Maturing a nanobody on a computer against a crystallin-type bacterial domain

The target is the Streptomyces killer toxin-like beta/gamma crystallin domain-containing protein from Catellatospora coxensis; the sequence shown may be one domain of it. The binder is a nanobody, a single antibody domain that meets its target mainly through three loops, CDR1, CDR2 and CDR3. All structures here are modelled, and every change is judged by a structure predictor's own confidence in the interface, not by a laboratory measurement.

Target sequence: MGRRTSWYRSLRMTGVALAAAAVAATVVPAPAHATYVVHCETKASQIHATAGSWCFAGTGSIPVNIPQTSLVLAGDRNLLVEFSDGSSVKVNAWAIRSVCVQIFNSCVPRNTVRITRS
Starting nanobody sequence: QVQLAETGGGLVQPGGARTLSCAASESILSFISVGWYRQAPGKPRELVAEIRFDGVLVYGDSLKGRFTISRDNAANTVNLQMNNLAPEDTALYYCNAMILRSKEYYTYWGQGTQVTVSS

Predicted starting complex, target first:
């Protein structure tokens, strides 16, 4: 008796196994970053480059493209600054870090590609 | 209140040299940075050179190695030596300083000194 129908129907009733509703968790996370560019304020994080200064507020991580970065001011938050060469520096709140690498007789600035305020 | 006073501007012939001096009302060693910016008419202000609290020197891209910044601790000045001047160096030159005080960053500017390179 190939009564796989009953077994089959039980399996079909557990067709839930089909996970046809295999709905990936679609919870939209909070924005990946809430750090944003601002007018330079006395408490903001600052990235100083040859072409000018960039200032940031909020918390979280933001991708940037700031060539020739030479000075980092953390401001009112801890700052992680990531460079295009894969290196990074952590700068505690209100700390200041020169990120210009002295090579031979010159300062070689670095390209900032991400900052994270926390 | 920090005060910055620039001296050394004036008229100069092409190929000439000038030294600008910035005197500060506080010890120049207390600043995060002290440096020079310039602005020609109709152009944005640009970095010329700065010296940092840790002795690092930074120069603007357009200088072609003709300018040197230095600190004179005895005179409490930051000096800009400009060599081989050309008409494109004509600008108002500003001293700029930044300090961290009471968990705030303060930026100060001098009144500027004019450098004019006659063509």
């Amino acid at each position: 008796m190939g009564r796989r129908t009953s077994w089959y129907r039980s399996l079909r009733m557990t067709g839930v196994a089909l996970a046809a509703a295999a709905v990936a968790a679609t919870v939209v996370p909070a924005p990946a970053h809430a750090t944003y560019v601002v007018h330079c304020e006395t408490k903001a994080s600052q990235i100083h480059a040859t072409a000018g200064s960039w200032c940031f507020a909020g918390t979280g991580s933001i991708p940037v493209n700031i060539p020739q970065t030479s000075l980092v001011l953390a401001g009112d938050r801890n700052l992680l600054v990531e460079f295009s060469d894969g290196s990074s520096v952590k700068v505690n709140a209100w700390a200041i870090r020169s990120v210009c690498v002295q090579i031979f007789n010159s300062c070689v600035p670095r390209n900032t590609v991400r900052i994270t305020r926390s | 209140q920090v005060q910055l006073a620039e001296t050394g501007g004036g008229l100069v012939q092409p190929g000439g040299a000038r030294t600008l001096s910035c005197a500060a009302s506080e010890s120049i060693l207390s600043f995060i940075s002290v440096g020079w910016y310039r602005q020609a008419p109709g152009k944005p202000r640009e970095l010329v050179a700065e010296i940092r609290f840790d002795g690092v020197l930074v120069y603007g891209d357009s200088l072609k190695g003709r300018f040197t910044i230095s600190r004179d601790n005895a005179a409490n000045t930051v000096n800009l030596q400009m060599n081989n001047l050309a008409p494109e160096d004509t600008a108002l030159y500003y001293c700029n300083a930044m300090i961290l005080r009471s968990k705030e960053y303060y930026t100060y500017w001098g009144q500027g000194t004019q450098v004019t390179v006659s063509s």

Residues are numbered in sequence along each chain, not by an antibody scheme. The site on the target mixes strands and loops. It offers an apolar surface, with Leu71, Leu73, Trp94 and Ile96, bordered by polar residues such as Thr42, His48, Gln68 and Ser70. In the starting model, CDR1 places Ile32 on target Ile96. CDR2 brings Arg52 to Ser70 and Leu71, Phe53 to Ile96, and Val56 to Cys107. CDR3 covers the rest: Met98 meets His48, Leu100 and Lys103 meet Trp94, Glu104 meets Thr42 and Lys43, and Tyr105 reaches Leu73, Gly75 and Trp94. Each mutant below is built from the running best, which at first is this starting design.

1. The complex between the target and the Arg52Leu + Met98Asn variant is predicted to bind about as tightly as the running best. Arg52, in CDR2, hydrogen-bonds to Ser70 and to its backbone, and lies against Leu71. Leu52 gives up those bonds and only grazes Ser70 and Ser98. In CDR3, Met98 leaves His48, and Asn98 finds no lasting partner. Small gains appear nearby: Ile32 reaches Leu73, Leu47 reaches Thr50, and Glu50 hydrogen-bonds to His48. These may offset the losses, but the pair hides what each change does alone. The starting design stays the running best.

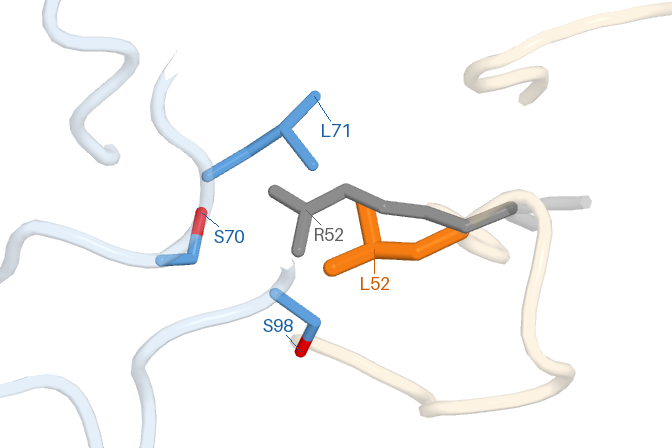
The Arg52Leu change, with the old side chain in gray, the new one in orange and target residues Ser70, Leu71 and Ser98 in blue. Throughout, dashed lines are the polar contacts of just the one model drawn; the description keeps to bonds found in a majority of the models.

2. Status of Glu104Ala + Tyr105Phe: predicted affinity improved over the running best. Both positions are in CDR3. Glu104 touches Thr42 and Lys43 of the target; Ala104 keeps only Thr42. Tyr105 pairs with Thr42 backbone to backbone, rests on Leu73, Gly75 and Trp94, and uses its side chain to hydrogen-bond to the backbone of Gly75. Phe105 loses that last bond, keeps the rest and adds Ile96. A fully apolar ring probably suits these apolar neighbors, though the two changes are not separated. This mutant becomes the running best.

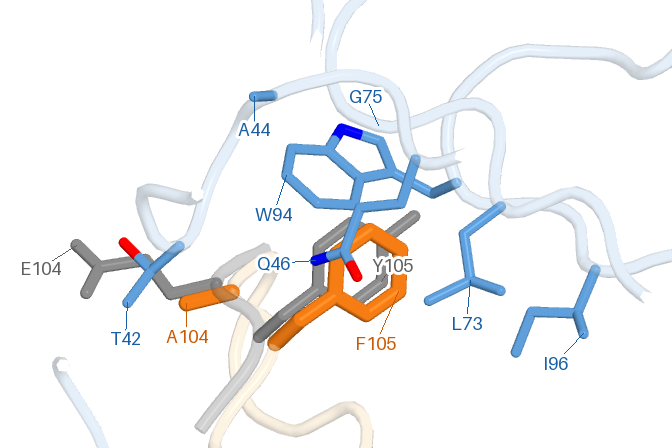
The Tyr105Phe and Glu104Ala changes beside target residues Thr42, Ala44, Gln46, Leu73, Gly75, Trp94 and Ile96.

3. If Gly55Gln is tested, it should come out far behind the running best, according to the model. Gly55 is in CDR2 and has no lasting contact with the target in the running best. With Gln55 in its place, the predictor no longer settles on a trustworthy placement of the nanobody, so no new contacts can be read. Glycine has no side chain and glutamine has a long polar one, but the contacts themselves do not explain so large a drop. The running best is unchanged.

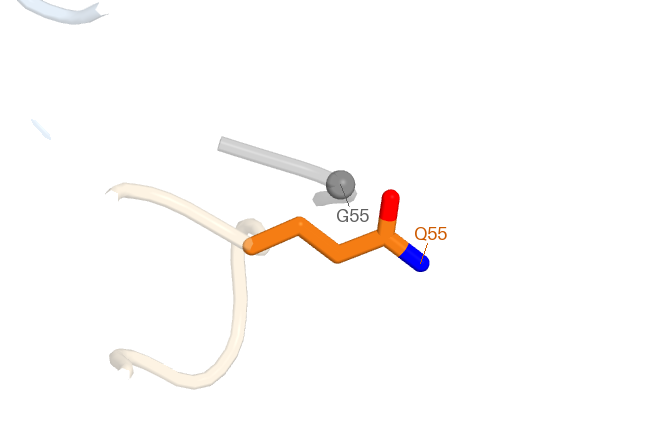
The Gly55Gln change, with no target residue close enough to be drawn.

4. The complex between the target and the Met98Trp + Phe105Val variant is predicted to bind far less tightly than the running best. Both changes are in CDR3. In the running best, Met98 touches His48 and Leu73, while Phe105 covers Leu73, Gly75, Trp94 and Ile96 and pairs with the backbone of Thr42. The mutant has no reliable pose, so the fate of these contacts is unknown. Valine is smaller than phenylalanine and has no ring, which may leave the apolar patch poorly covered, but the larger Trp98 could be equally at fault. The running best stays in place.

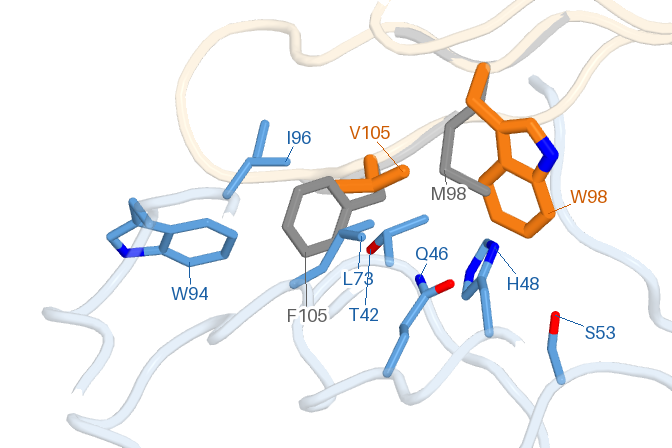
The Phe105Val and Met98Trp changes laid onto the earlier design's pose, near target residues Thr42, Gln46, His48, Ser53, Leu73, Trp94 and Ile96.

5. Status of Met98Leu: predicted affinity improved over the running best. This single change swaps one apolar CDR3 side chain for another. Met98 lies against His48 and Leu73 of the target, whereas Leu98 touches the same two residues only lightly. Leucine keeps the apolar character that suits Leu73, but the weaker contacts do not explain why the prediction rises. Because nothing else changes, the gain does belong to position 98. Leu98 is carried forward.

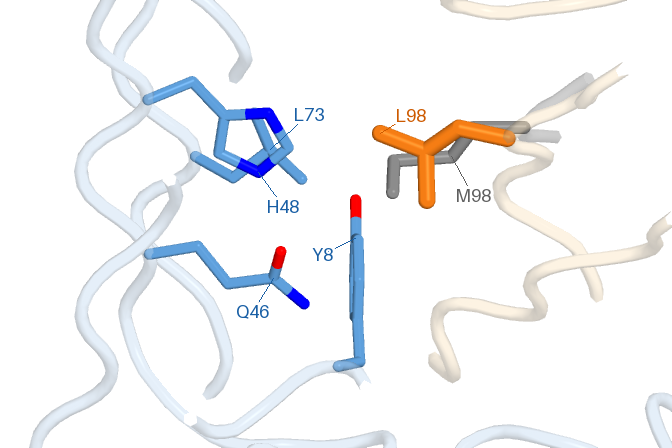
The Met98Leu change near target residues Tyr8, Gln46, His48 and Leu73.

6. If Asp54Thr + Thr107His is tested, it should come out far behind the running best, by the model's estimate. Asp54, in CDR2, hydrogen-bonds to target Ser98; Thr54 merely brushes against that serine. Position 107, near the end of CDR3, has no lasting contact with the target either before or after its change. The lost hydrogen bond is the only visible cost and may contribute, but the two changes are not tested apart. The mutant is set aside.

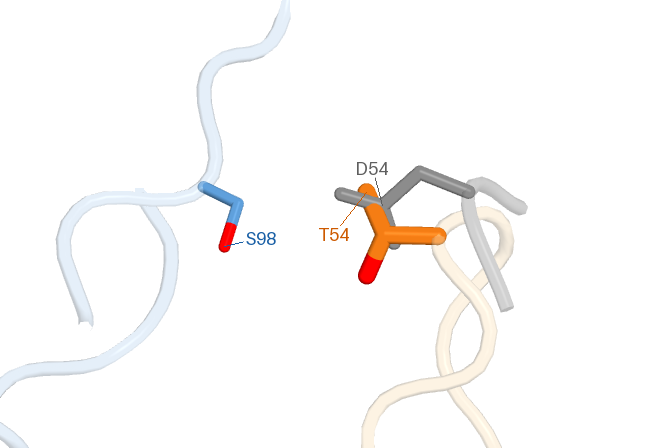
The Asp54Thr change beside target residue Ser98.

7. The complex between the target and the Asp54Asn variant is predicted to bind less tightly than the running best. Asparagine is close to aspartate in size but carries no charge. In this model, Asn54 loses the hydrogen bond to Ser98 and keeps only a faint contact with it. With a single change, the predicted loss can be assigned to position 54, and the missing bond is a likely reason in this version of the nanobody. Asp54 is retained.

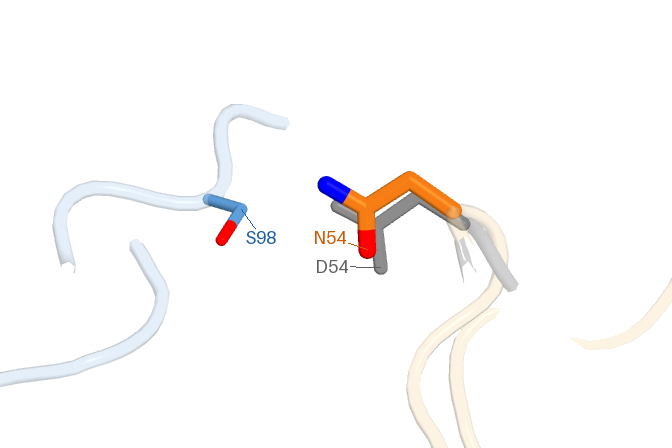
The Asp54Asn change beside target residue Ser98.

8. Status of Arg52Leu: predicted affinity improved over the running best. The change seen in the first mutant returns, now alone and alongside Leu98, Ala104 and Phe105. Arg52 gives up its hydrogen bonds to Ser70 and the Ser70 backbone, and Leu52 rests on Leu71. Around it, Leu47 meets Thr50, Glu50 hydrogen-bonds to His48, and Phe53 touches Ser98. An apolar side chain next to Leu71 may be worth more here than a charged one bonded to Ser70. Leu52 joins the running best.

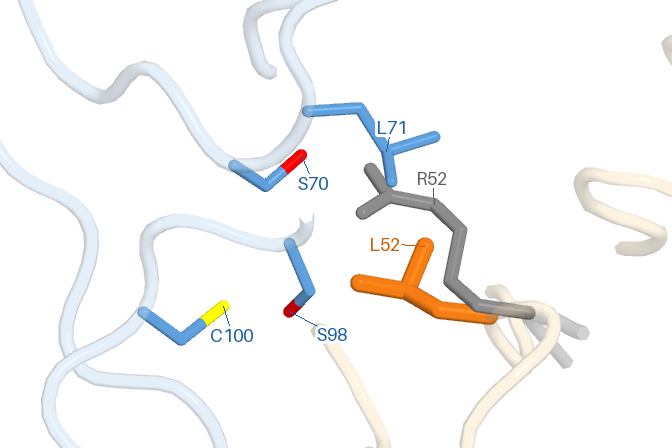
The Arg52Leu change near target residues Ser70, Leu71, Ser98 and Cys100.

9. If Leu98Phe is tested, it should come out far behind the running best, on the model's evidence. Leu98 now lies firmly against target Leu73. Phe98 leaves that residue and sits against Gln46 instead. Ile32 of CDR1 picks up Leu73, while Phe53 loses Ser98. Both side chains are apolar, so size is the likelier problem: the bulky ring appears to trade an apolar partner for a polar one. The running best keeps Leu98.

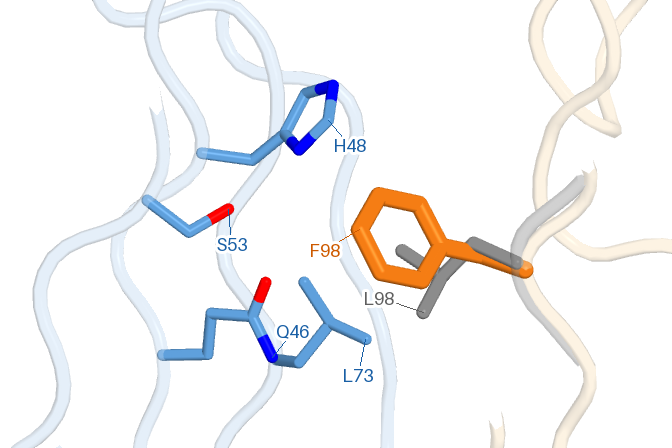
The Leu98Phe change near target residues Gln46, His48, Ser53 and Leu73.

10. The complex between the target and the Asp54Ile + Leu98Pro variant is predicted to bind far less tightly than the running best. Before the changes, Asp54 hydrogen-bonds to Ser98 and Leu98 rests on Leu73. Afterward the predictor offers no dependable pose, so neither new side chain can be given a contact. Isoleucine cannot form the side-chain hydrogen bond that Asp54 makes, which may be part of the cost. How much is due to Pro98 cannot be told. Neither change is kept.

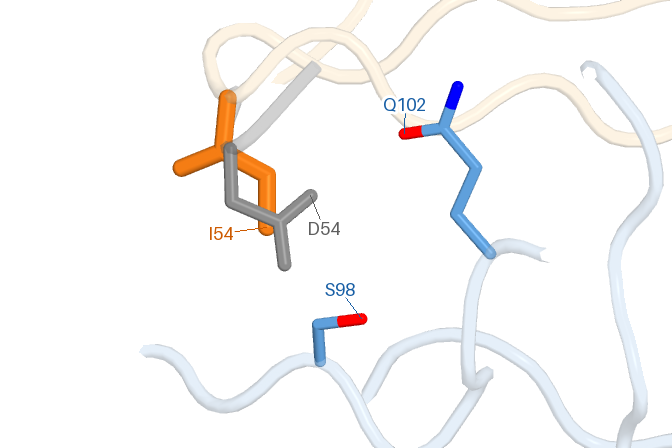
The Asp54Ile change near target residues Ser98 and Gln102.

11. Status of Val56Ile + Phe105Tyr: predicted affinity about the same as that of the running best. In CDR2, Ile56 keeps all of Val56's contacts, with Cys100, Gln102 and Cys107. In CDR3, Tyr105 regains the side-chain hydrogen bond to the Gly75 backbone but loses Ile96; its backbone pairing with Thr42 and its contacts with Leu73, Gly75 and Trp94 remain. Leu52 also loses Leu71. The regained bond may roughly balance the lost apolar contacts. The running best keeps Val56 and Phe105.

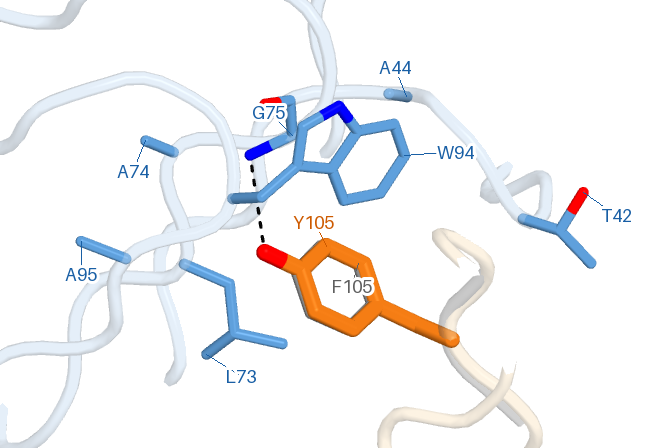
The Phe105Tyr change near target residues Thr42, Ala44, Leu73, Ala74, Gly75, Trp94 and Ala95.

12. If Gly55Asp + Phe105Leu is tested, it should come out far behind the running best, the model suggests. Gly55 only skims Asn105 of the target, whereas Phe105 of the binder is a central contact, spanning Leu73, Gly75, Trp94 and Ile96. The mutant yields no pose worth trusting. Leucine is apolar but has no aromatic ring, so it may cover this patch less well; the charged Asp55 may also do harm. The design before it stands.

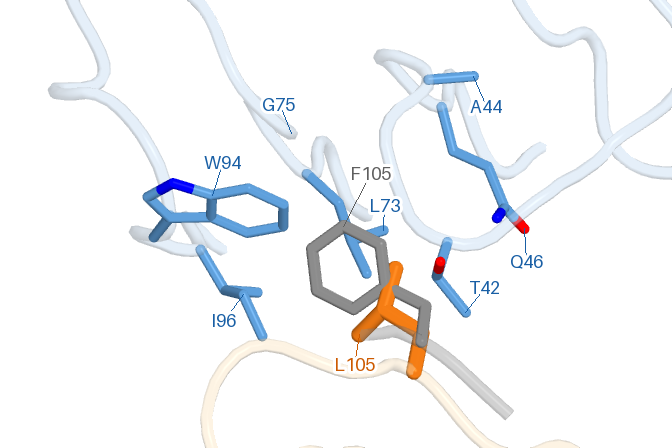
The Phe105Leu change near target residues Thr42, Ala44, Gln46, Leu73, Gly75, Trp94 and Ile96.

13. The complex between the target and the Asp54Asn + Leu100Gln variant is predicted to bind more tightly than the running best. Asn54 again loses the hydrogen bond to Ser98, lightly touching Ser98 and Gln102. In CDR3, Leu100 gives up Trp94 and Ile96, while the side chain of Gln100 hydrogen-bonds to the backbone of Trp94. Leu57 gains Asn105 and Val58 gains Ser70; Glu50 loses its bond to His48, Leu52 loses Leu71, and Ala104 loses Thr42. The new polar contact at Trp94 may help, but Gln100 is not tested alone. Both changes are carried forward.

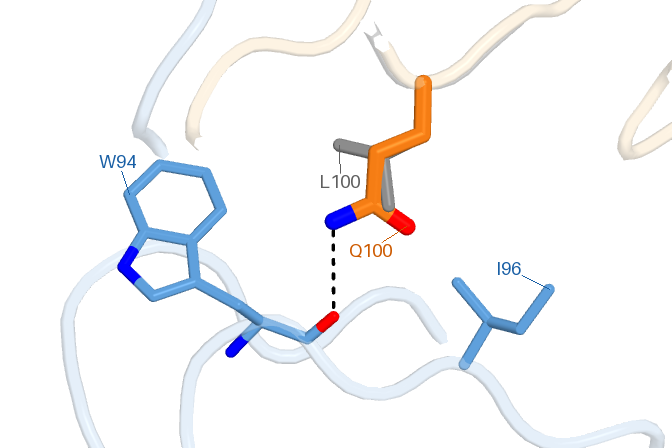
The Leu100Gln change near target residues Trp94 and Ile96.

14. Status of Ala104Leu + Phe105Asn: predicted affinity diminished versus the running best. Leu104 gains firm contact with Thr42 and Trp94, which Ala104 only grazes. Asn105 keeps the backbone pairing with Thr42 and the contact with Leu73, but loses Gly75, Trp94 and Ile96. Elsewhere, Glu50 bonds to His48, Val56 exchanges Cys100 for Ser106, and Gln100 gains Ile96, while Phe53 loses Arg97 and Leu57 loses Asn105. A small polar side chain is probably a poor match for the apolar patch. Ala104 and Phe105 remain.

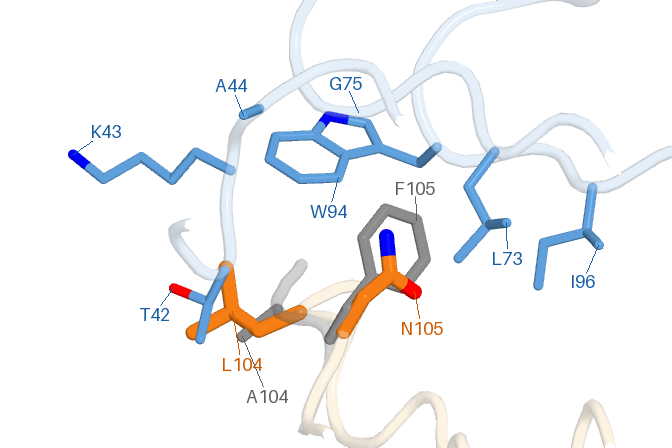
The Phe105Asn and Ala104Leu changes near target residues Thr42, Lys43, Ala44, Leu73, Gly75, Trp94 and Ile96.

15. If Tyr106Phe is tested, it should come out about level with the running best, as far as the model can tell. Position 106 is in CDR3, beside the main aromatic contact. Both Tyr106 and Phe106 rest against Thr42 of the target, and no other contact shifts. The two side chains differ only by a hydroxyl group, which seems to matter little here. With no predicted advantage, the change is not adopted.

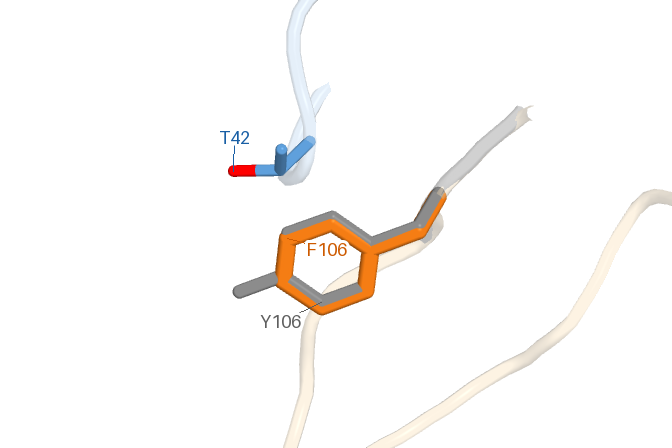
The Tyr106Phe change beside target residue Thr42.

16. The complex between the target and the Leu98Thr + Phe105His variant is predicted to bind far less tightly than the running best. Thr98 barely reaches Leu73, on which Leu98 sits firmly. His105 keeps the backbone pairing with Thr42 and touches Thr42 and Leu73, but loses Gly75, Trp94 and Ile96. Gln100 gains contact with Trp94 and Ile96, and Glu50 bonds to His48; Phe53 loses Arg97, Val56 loses Cys100, and Leu57 loses Asn105. Both new side chains are more polar than the old ones, a likely handicap on an apolar surface. The running best holds.

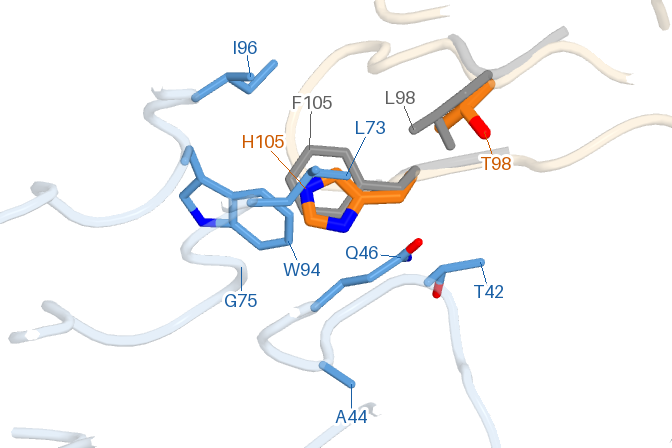
The Phe105His and Leu98Thr changes near target residues Thr42, Ala44, Gln46, Leu73, Gly75, Trp94 and Ile96.

17. Status of Gly55Tyr + Gln100Ala: predicted affinity diminished versus the running best. Tyr55 makes no more of Asn105 than Gly55 does, a passing touch in both cases. Ala100 loses the hydrogen bond to the Trp94 backbone and has no lasting contact. Glu50 gains a bond to His48 and Ala104 settles on Thr42, without rescuing the prediction. Alanine's side chain cannot hydrogen-bond, so the loss at Trp94 is a plausible cause, though Tyr55 may share it. Gly55 and Gln100 stay.

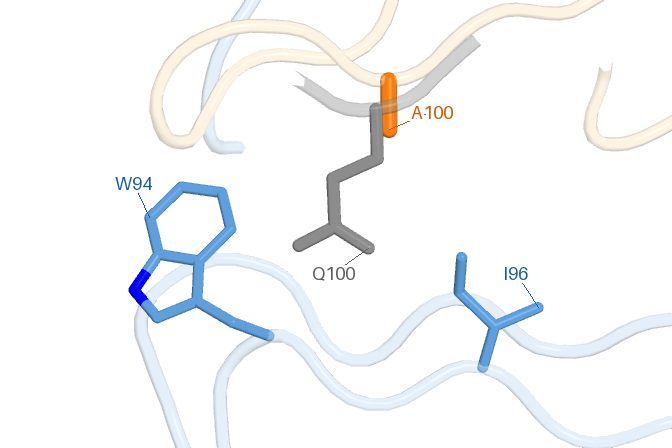
The Gln100Ala change near target residues Trp94 and Ile96.

18. If Leu52Val + Leu57Ala is tested, it should come out behind the running best, in the model's view. Both positions are in CDR2. Leu52 lightly touches Ser70, Leu71, Ser98 and Cys100; the smaller Val52 reaches only Leu71 and Ser98. Leu57 pairs backbone to backbone with Asn105 and Cys107 and lies against Asn105. Ala57 loses that pairing and only grazes Asn105, Ser106 and Cys107. Asp61 gains a hydrogen bond to Thr50. The smaller side chains probably cover less of the target, but the pair does not show which matters more. Neither is kept.

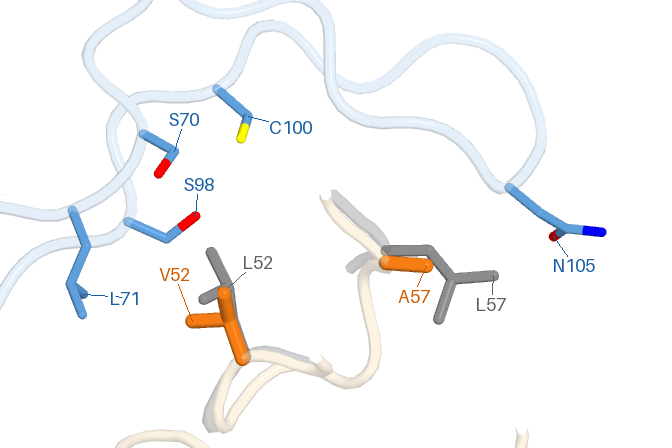
The Leu57Ala and Leu52Val changes near target residues Ser70, Leu71, Ser98, Cys100 and Asn105.

The overall best is therefore the mutant with Asp54Asn + Leu100Gln, built on the earlier gains. Relative to the start it carries Arg52Leu + Asp54Asn + Met98Leu + Leu100Gln + Glu104Ala + Tyr105Phe, and it is predicted to bind far more tightly than the starting design.

Final nanobody sequence: QVQLAETGGGLVQPGGARTLSCAASESILSFISVGWYRQAPGKPRELVAEILFNGVLVYGDSLKGRFTISRDNAANTVNLQMNNLAPEDTALYYCNALIQRSKAFYTYWGQGTQVTVSS

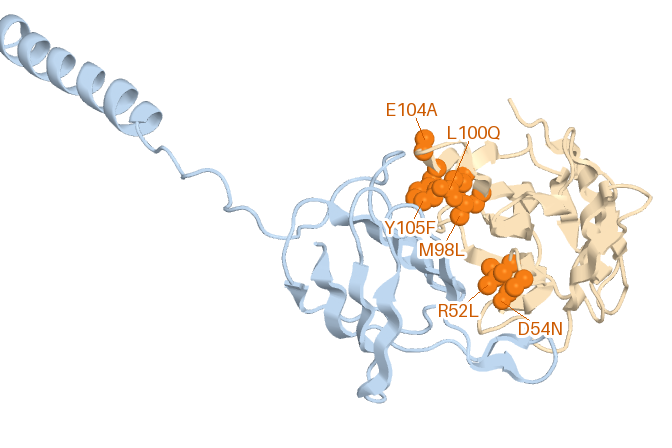
The whole final complex, with the target in pale blue, the binder in pale orange and the side chains that differ from the start as orange spheres.

What this target wants from a binder, as far as the predictions go, is an apolar center with a few well-placed polar contacts. Position 105 of the binder is the clearest example. The predictions favor a large aromatic side chain there, over Leu73, Gly75, Trp94 and Ile96. Phe and Tyr look nearly interchangeable, while Val, Leu, Asn and His all appear in mutants that fall behind, though always with a second change.

Position 98 favors Leu, facing Leu73. Tested alone, Leu beats Met and Phe falls far behind. Trp, Pro and Thr also fare badly, but only in pairs. Position 52 favors Leu over Arg once the CDR3 changes are in place; Val there is seen only in a losing pair. Around them, Ile32, Phe53, Val56 and Val58 add apolar contacts. Ile also seems acceptable at 56, and either Tyr or Phe at 106.

Polar contacts seem to help where they meet the target's backbone. Gln100 bonds to the backbone of Trp94, and Leu57 pairs through its own backbone with Asn105 and Cys107. Both look worth keeping, although neither position is tested alone. Asp61, bonded to Gln68, and Lys103, resting on Trp94, also contribute and are never varied.

Some advice must stay tentative. Asn54 is unfavorable alone in an earlier version, yet part of the best design alongside Gln100, so its value may depend on its surroundings. Ala104 arrives together with Phe105, so its own share is unknown. Gly55 is best left alone: Gln there is strongly disfavored by itself, and Asp and Tyr appear only in losing pairs. Above all, the predictions advise against placing small or polar side chains at 105, or a bulky ring at 98.